# Fitting a nanobody to CutA

On the divalent-cation tolerance protein CutA from Alphaproteobacteria, this nanobody covers a surface of helices, strands and loops, where glutamates lie among aromatic and other nonpolar side chains. All structures and binding effects described here are computed, not measured.

Target sequence: MIKDKFCFVYVTVENFEQAELIAELAIKDKLVACANIFPESHSMFEWKGEVKLEKETVLLLKTLVNKYDLLEKLIIKNHVYETPCILKIDVSKGHKDFLKWVETSVSLSD

Starting nanobody: EVQLVESGGGVVQPGGSLRLSCVASRIPFDKVAMAWYRQTPGNQRDWLATIKSDGTEFYADSVKGRFTVSRDNAKNTVYLQMNSLRPEDTALYYCRDRPGGYWGQGTLVTVSS

Predicted complex (target, then binder):
């Protein structure tokens, strides 16, 4: 059964500089159509019995589902965390002209 | 309890070198990335370099080519070799692991003539 064709990829990174690098590489390689960079986010999680509060940068990438596996590899290769947060969020509906633009922006010639 | 002890800071002249050490205890050192940060008064800690468990190294643009991160898993120690030091490198230097995220006391580096 074929699932949705479009997705977001949600990534947390150490800082803006790292988000910018990953986004640039992914766009140049035609793995994503565009990126949103949210320079400051507060991440809360439990670690060894304590609730931690950390500052991170959020990177949101817009692309096709069939680009995810290669995009994940590029992100891991360029990510400073040992276990980075990389999550695919499927898109079931969107504005058709925007989705067409996403598709054409990541058109493969390889 | 997790403990991170930075050392090797001091006073050097511009163009000088220092080697910082960080000894970590009670973490799975061979399975985690270790990172260096620095902080000047009134500012947030800035990321400088990371070395992953497989030895892969990353550097902030501000220190690339001048600083080298390395690790010795047998000693639970991460190092920061700092060369061509500049006055703007004056800061309190910290190490930590991810995901642990604990901070030590830091080691002070002062670069002045």
């Amino acid at each position: 059964m074929i699932k949705d064709k479009f997705c977001f990829v949600y990534v947390t990174v150490e800082n803006f500089e790292q988000a910018e690098l990953i986004a640039e590489l992914a766009i140049k390689d035609k793995l994503v159509a565009c990126a949103n960079i949210f320079p400051e986010s507060h991440s809360m999680f439990e670690w060894k019995g304590e609730v931690k509060l950390e500052k991170e940068t959020v990177l949101l990438l817009k692309t096709l589902v069939n680009k995810y596996d290669l995009l994940e590899k590029l992100i891991i290769k360029n990510h400073v965390y040992e276990t980075p947060c990389i999550l695919k969020i499927d898109v079931s509906k969107g504005h058709k002209d925007f989705l067409k633009w996403v598709e054409t922006s990541v058109s493969l010639s390889d | 309890e997790v403990q991170l002890v930075e050392s090797g800071g001091g006073v050097v002249q511009p163009g000088g070198s220092l080697r910082l050490s960080c000894v970590a205890s009670r973490i799975p050192f061979d399975k985690v990335a270790m990172a260096w940060y620095r902080q000047t008064p009134g500012n947030q800690r800035d990321w400088l370099a990371t070395i992953k468990s497989d030895g892969t190294e990353f550097y902030a643009d501000s220190v690339k080519g001048r600083f080298t991160v390395s690790r010795d898993n047998a000693k639970n120690t991460v190092y920061l070799q700092m060369n061509s030091l500049r006055p703007e490198d004056t800061a309190l230097y910290y190490c930590r692991d991810r995901p642990g995220g604990y901070w030590g006391q830091g080691t002070l580096v002062t670069v002045s003539s």

Numbering is sequential along each chain, not by an antibody scheme. Edited residues always belong to the binder.

## S53D, R96E, Y102H

Problem: S53 hydrogen-bonds to target E82, R96 forms a salt bridge with target E54, and Y102 rests on target W47. What do S53D, R96E and Y102H do?

Solution: Predicted affinity falls sharply from the start, and no reliable pose emerges. Two new acids facing glutamates may together cause repulsion.

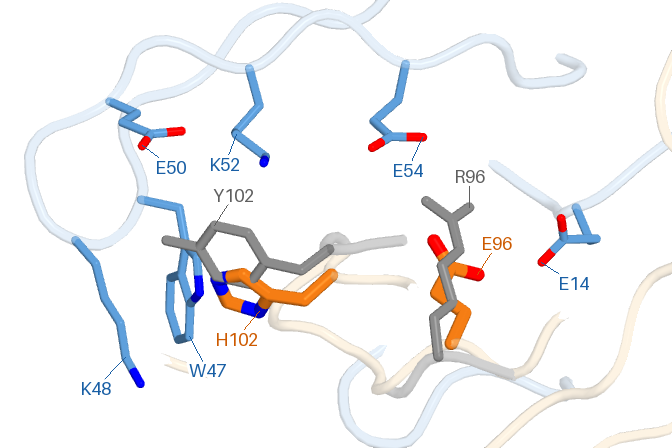
Y102H and R96E overlaid on the earlier pose, with old side chains gray, new ones orange and target residues, including W47 and E54, blue. Each close-up shows one of several predicted models, with close polar atoms joined by dashes; only those that persist from model to model count as bonds in the text.

## F58S, G100M

Problem: F58 lies against target N78, H79 and V80, while G100 grazes target W47 and K52. How does F58S with G100M fare?

Solution: This is a much poorer predicted binder, with no dependable placement. Serine probably cannot cover the loop as phenylalanine does, though methionine may contribute.

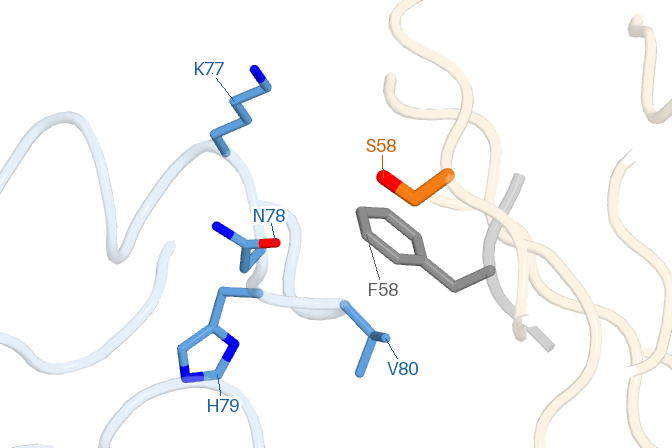
F58S beside target N78, H79 and V80.

## K52D, S53F, P99I

Problem: Binder K52 hydrogen-bonds to the backbone of target H79 and Y81, S53 bonds to target E82, and P99 touches target W47. What follows from K52D, S53F and P99I?

Solution: The edits are predicted to destabilize the complex greatly, leaving its geometry uncertain. Neither aspartate nor phenylalanine can donate the original side-chain hydrogen bonds, a possible cause.

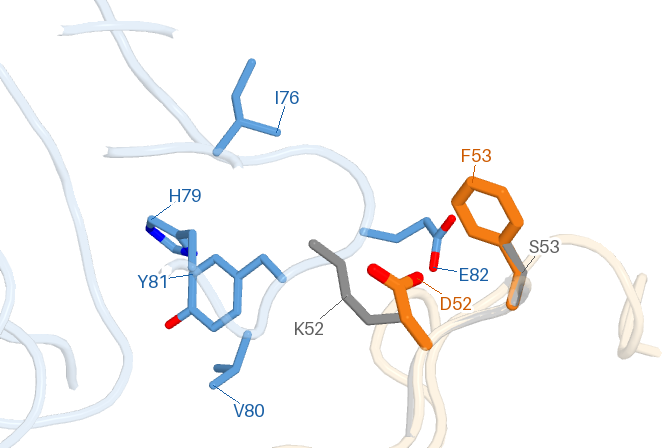
K52D and S53F overlaid on the earlier pose near target H79, Y81 and E82.

## I27K, T50S, K52Y

Problem: I27 brushes target K48, T50 meets target V80, and binder K52 bonds to the backbone flanking that valine. What about I27K, T50S and K52Y?

Solution: Predicted affinity falls steeply. No trustworthy pose remains, perhaps because the fit around target V80 is disturbed.

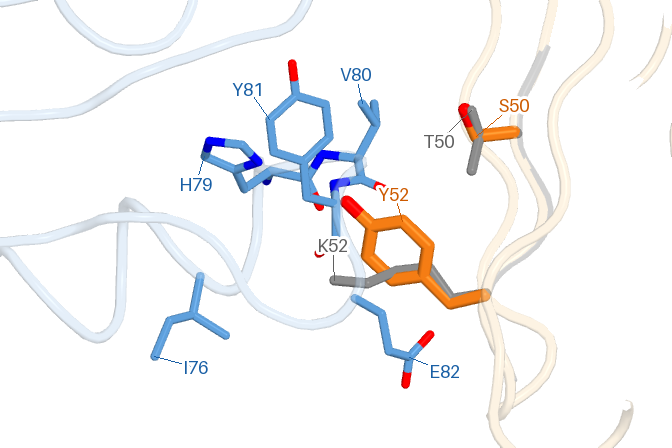
K52Y and T50S overlaid on the earlier pose near target H79, V80 and Y81.

## T50W, R98Y, P99L

Problem: T50 touches target V80, R98 pairs with target E56 and bonds to target Y81, and P99 meets target W47. How do T50W, R98Y and P99L perform?

Solution: They are predicted to be very harmful, and the nanobody cannot be placed reliably. Crowding at position 50 and the missing arginine are both plausible reasons.

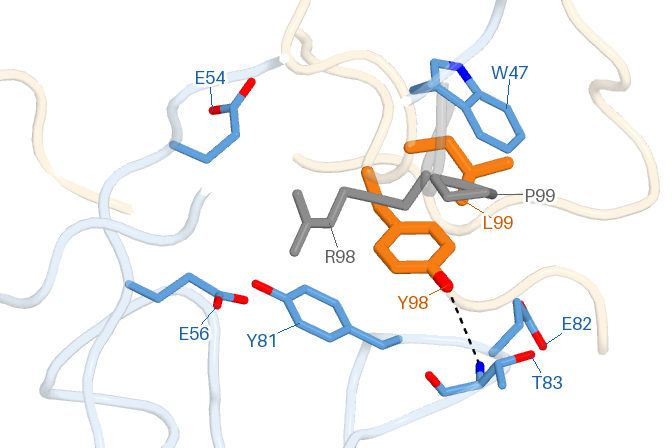
R98Y and P99L near target W47, E56 and Y81.

## F58L, R96D, P99E

Problem: F58 covers target N78 to V80, R96 pairs with target E54, and P99 contacts target W47. What happens with F58L, R96D and P99E?

Solution: The set is predicted to be harmless, and the starting design remains the current lead. L58 keeps the loop contacts, D96 loses the salt bridge, and E99 only skims the target. That bridge seems dispensable, so charge reversal at 96 alone is unlikely to explain the first candidate.

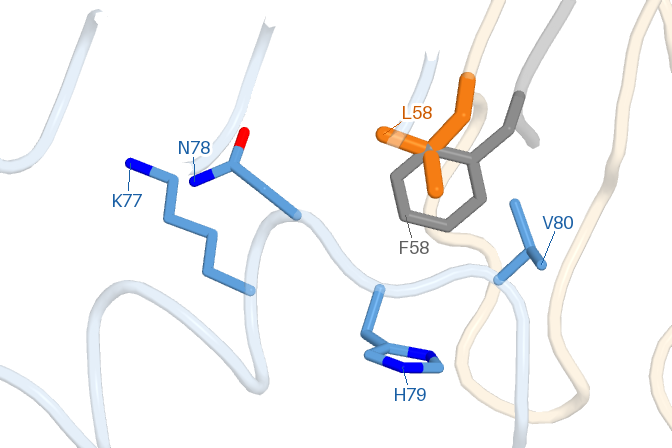
F58L beside target N78, H79 and V80.

## S53R, G100I, G101A

Problem: S53 bonds to target E82, while G100 and G101 in CDR3 hardly reach the target's strands. What do S53R, G100I and G101A bring?

Solution: Predicted affinity rises, and this candidate becomes the current lead. R53 keeps the backbone hydrogen bond to target E82 and lies against it. I100 meets target W47, and A101 contacts target F45, W47 and K52. Covering this aromatic patch probably helps, though no edit is isolated.

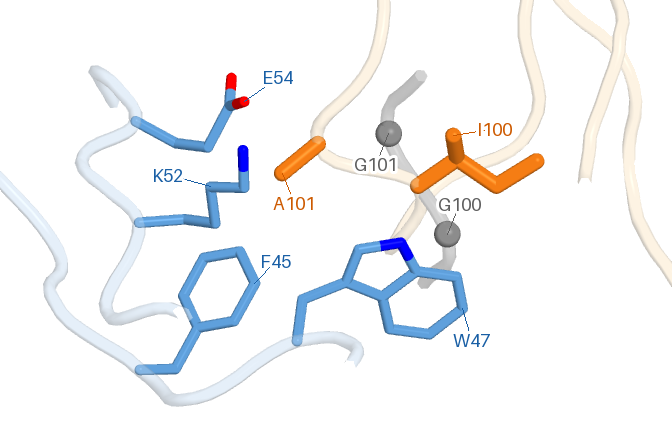
G101A and G100I near target F45, W47 and K52.

## T50S, F58I, I100V

Problem: T50 and F58 share target V80, and I100 touches target W47. How do T50S, F58I and I100V compare with the current lead?

Solution: They give a far poorer predicted binder. All three positions keep those partners, but I58 loses target H79 and some framework contacts disappear. These modest shifts do not clearly explain so large a drop.

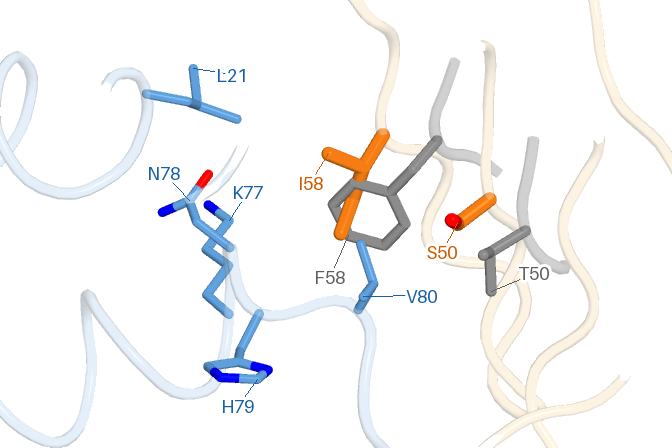
F58I and T50S near target N78, H79 and V80.

## F58L, R98S

Problem: F58 lies along target N78 to V80, and R98 engages target E56 and Y81. What is the effect of F58L with R98S?

Solution: Predicted affinity falls. L58 retains its partners, but S98 only brushes target V80 and Y81. Since F58L appeared tolerable earlier, losing arginine is the likelier cause.

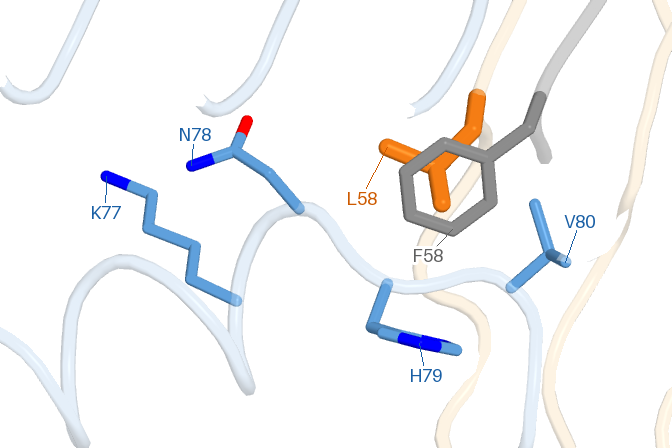
F58L with target K77 through V80.

## A33Y, R98K

Problem: A33 touches target E82, and R98 reaches target E56 and Y81. Where do A33Y and R98K lead?

Solution: The pair is predicted to destabilize the complex severely. Y33 contacts target Y81 and E82, while K98 pairs with target E14 instead of E56 and lacks the hydrogen bond to target Y81. Charge alone may not replace arginine, or tyrosine may be too bulky.

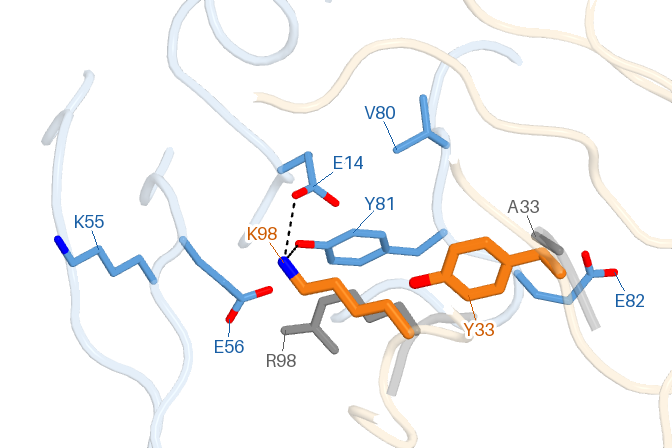
R98K and A33Y near target E14, E56, Y81 and E82.

## T50L, R98M

Problem: T50 sits against target V80, and R98 bridges to target E56. What comes of T50L and R98M?

Solution: Predicted affinity falls a long way, without a credible pose. Methionine lacks arginine's polar tip, and leucine may fit poorly at 50.

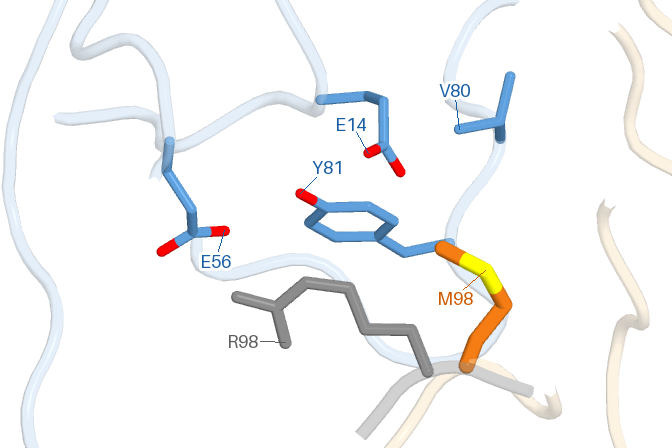
R98M overlaid on the earlier pose near target E56 and Y81.

## K31N, T50Y, A101F

Problem: K31 grazes target E82, T50 meets target V80, and A101 touches the aromatic patch. How do K31N, T50Y and A101F fare?

Solution: This candidate is a much poorer predicted binder, and its pose is unresolved. Every candidate replacing T50 has fared badly, which casts suspicion on T50Y.

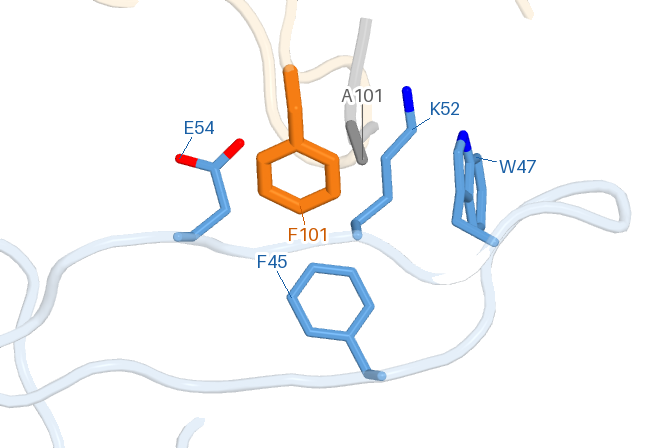
A101F near target F45, W47 and K52.

## Y59W, R98Y

Problem: Y59 has no lasting target contact, whereas R98 engages target E56 and Y81. What do Y59W and R98Y change?

Solution: They are predicted to be harmful. W59 also makes no lasting contact, and Y98 bonds to target E14 and touches target V80 and Y81. Tyrosine apparently suits this acidic neighborhood less than arginine does.

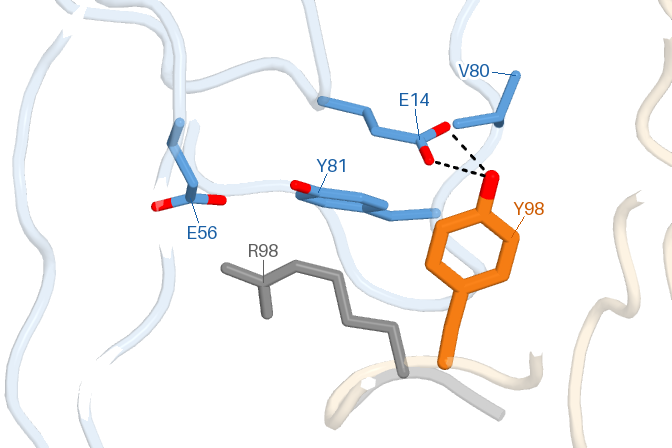
R98Y among target E14, E56, V80 and Y81.

## R53H, F58L, R98Y

Problem: R53 contacts target E82, F58 covers target N78 to V80, and R98 pairs with target E56. What about R53H, F58L and R98Y?

Solution: The result is a poorer predicted binder. H53 and L58 keep their partners, while Y98 again trades target E56 for E14, making it the main suspect.

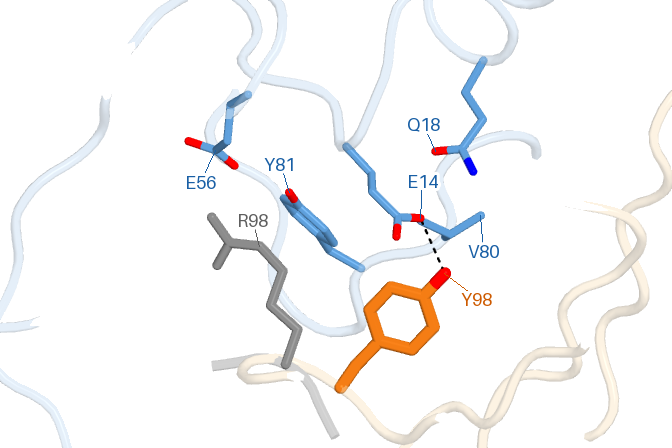
R98Y near target E14, Q18, E56 and Y81.

## K31N, I100T

Problem: K31 skims target E82, and I100 rests on target W47. What follows from K31N and I100T?

Solution: Predicted affinity is about unchanged, and the current lead stays. T100 still touches target W47, so isoleucine seems unnecessary. Binder R98 loses its salt bridge but gains contacts with target E14 and K55, suggesting that its value extends beyond one ion pair.

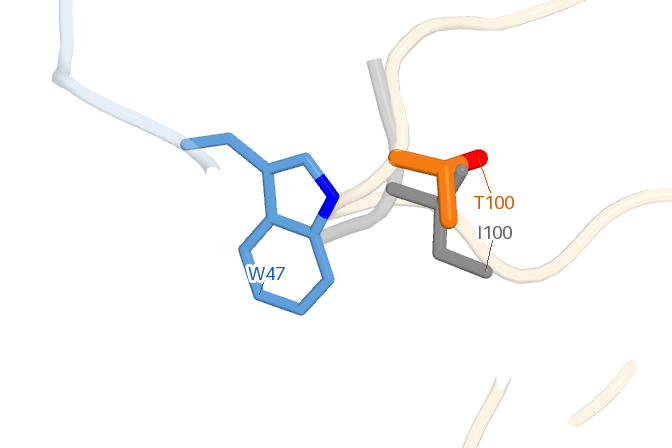
I100T beside target W47.

## A33V, R98H, A101T

Problem: A33 touches target E82, R98 engages target E56 and Y81, and A101 meets the aromatic patch. How do A33V, R98H and A101T perform?

Solution: They are predicted to be strongly harmful, with no convincing pose. Histidine's shorter, mostly neutral side chain may be responsible, as may branching at either alanine site.

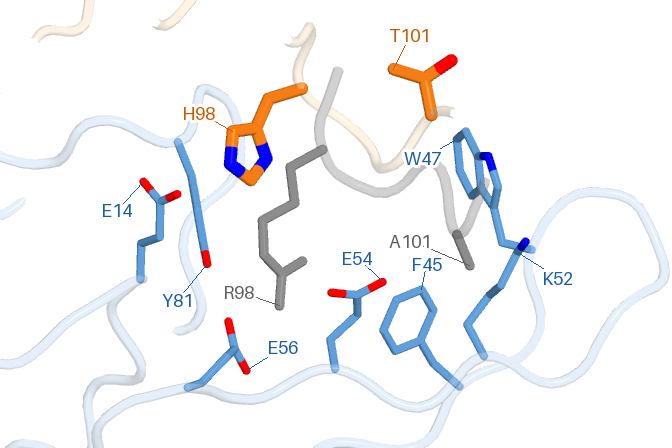
R98H and A101T near target F45, W47, E56 and Y81.

## V32N, R53S, A101G

Problem: V32 brushes target E82, R53 lies against it, and A101 contacts target F45, W47 and K52. What happens with V32N, R53S and A101G?

Solution: Predicted affinity falls. S53 still bonds to target E82, but G101 loses steady contact with the patch. A side chain at 101 probably matters, although the other edits may share the cost.

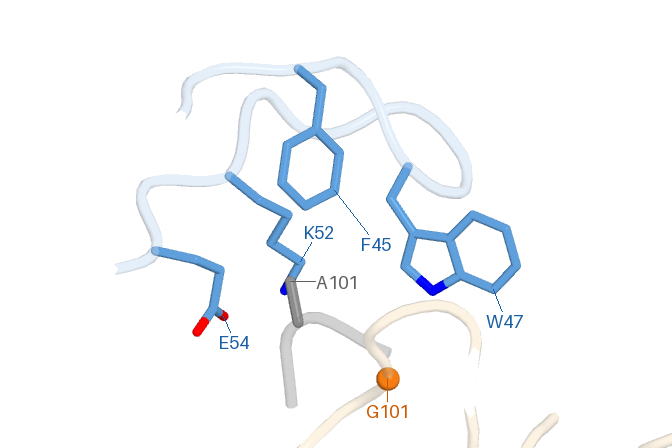
A101G near target F45, W47 and K52.

## A101W, Y102I

Problem: A101 sits on the aromatic patch, while Y102 has no stable target contact in the current lead. What do A101W and Y102I do?

Solution: They are predicted to stabilize the complex, and both are kept. W101 spans target F45, W47, K52 and E54. I102 touches target W47 as I100 releases it, and binder P99 gains a backbone hydrogen bond to it. Broader nonpolar coverage is the likely benefit of the pair.

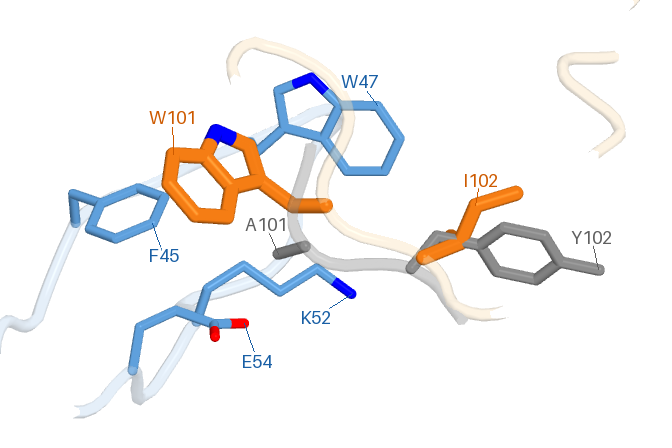
A101W and Y102I near target F45, W47, K52 and E54.

## What CutA wants from a binder

The best predicted binder carries S53R, G100I, G101W and Y102I relative to the start, and its interface is modelled with moderate confidence.

Final sequence: EVQLVESGGGVVQPGGSLRLSCVASRIPFDKVAMAWYRQTPGNQRDWLATIKRDGTEFYADSVKGRFTVSRDNAKNTVYLQMNSLRPEDTALYYCRDRPIWIWGQGTLVTVSS

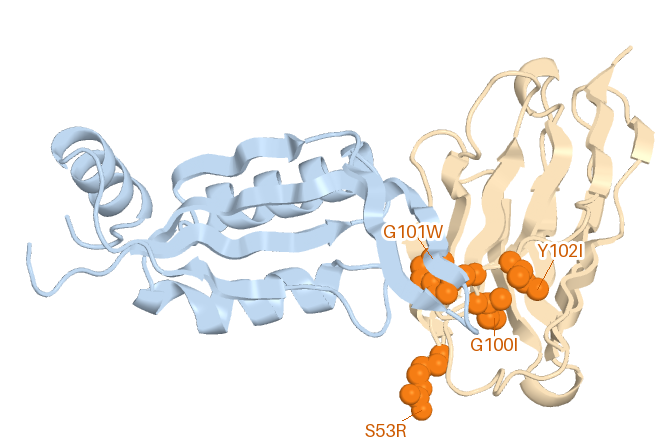
The whole final complex, with the target pale blue, the binder pale orange and side chains differing from the start as orange spheres.

The predictions favor nonpolar CDR3 side chains over target F45 and W47, best supplied here by W101 with I102. They also favor arginine at 98 beside target E56 and Y81. Around target V80 and E82, they favor small A33, compact T50, a lysine at 52 donating hydrogen bonds to the target backbone, R53, and phenylalanine or perhaps leucine at 58. Binder positions 96, 99 and 100 appear more forgiving.

They disfavor replacing binder T50, K52 or R98, enlarging A33, putting serine or isoleucine at 58, and returning 101 to glycine. Because every candidate combines edits, these preferences remain inferences.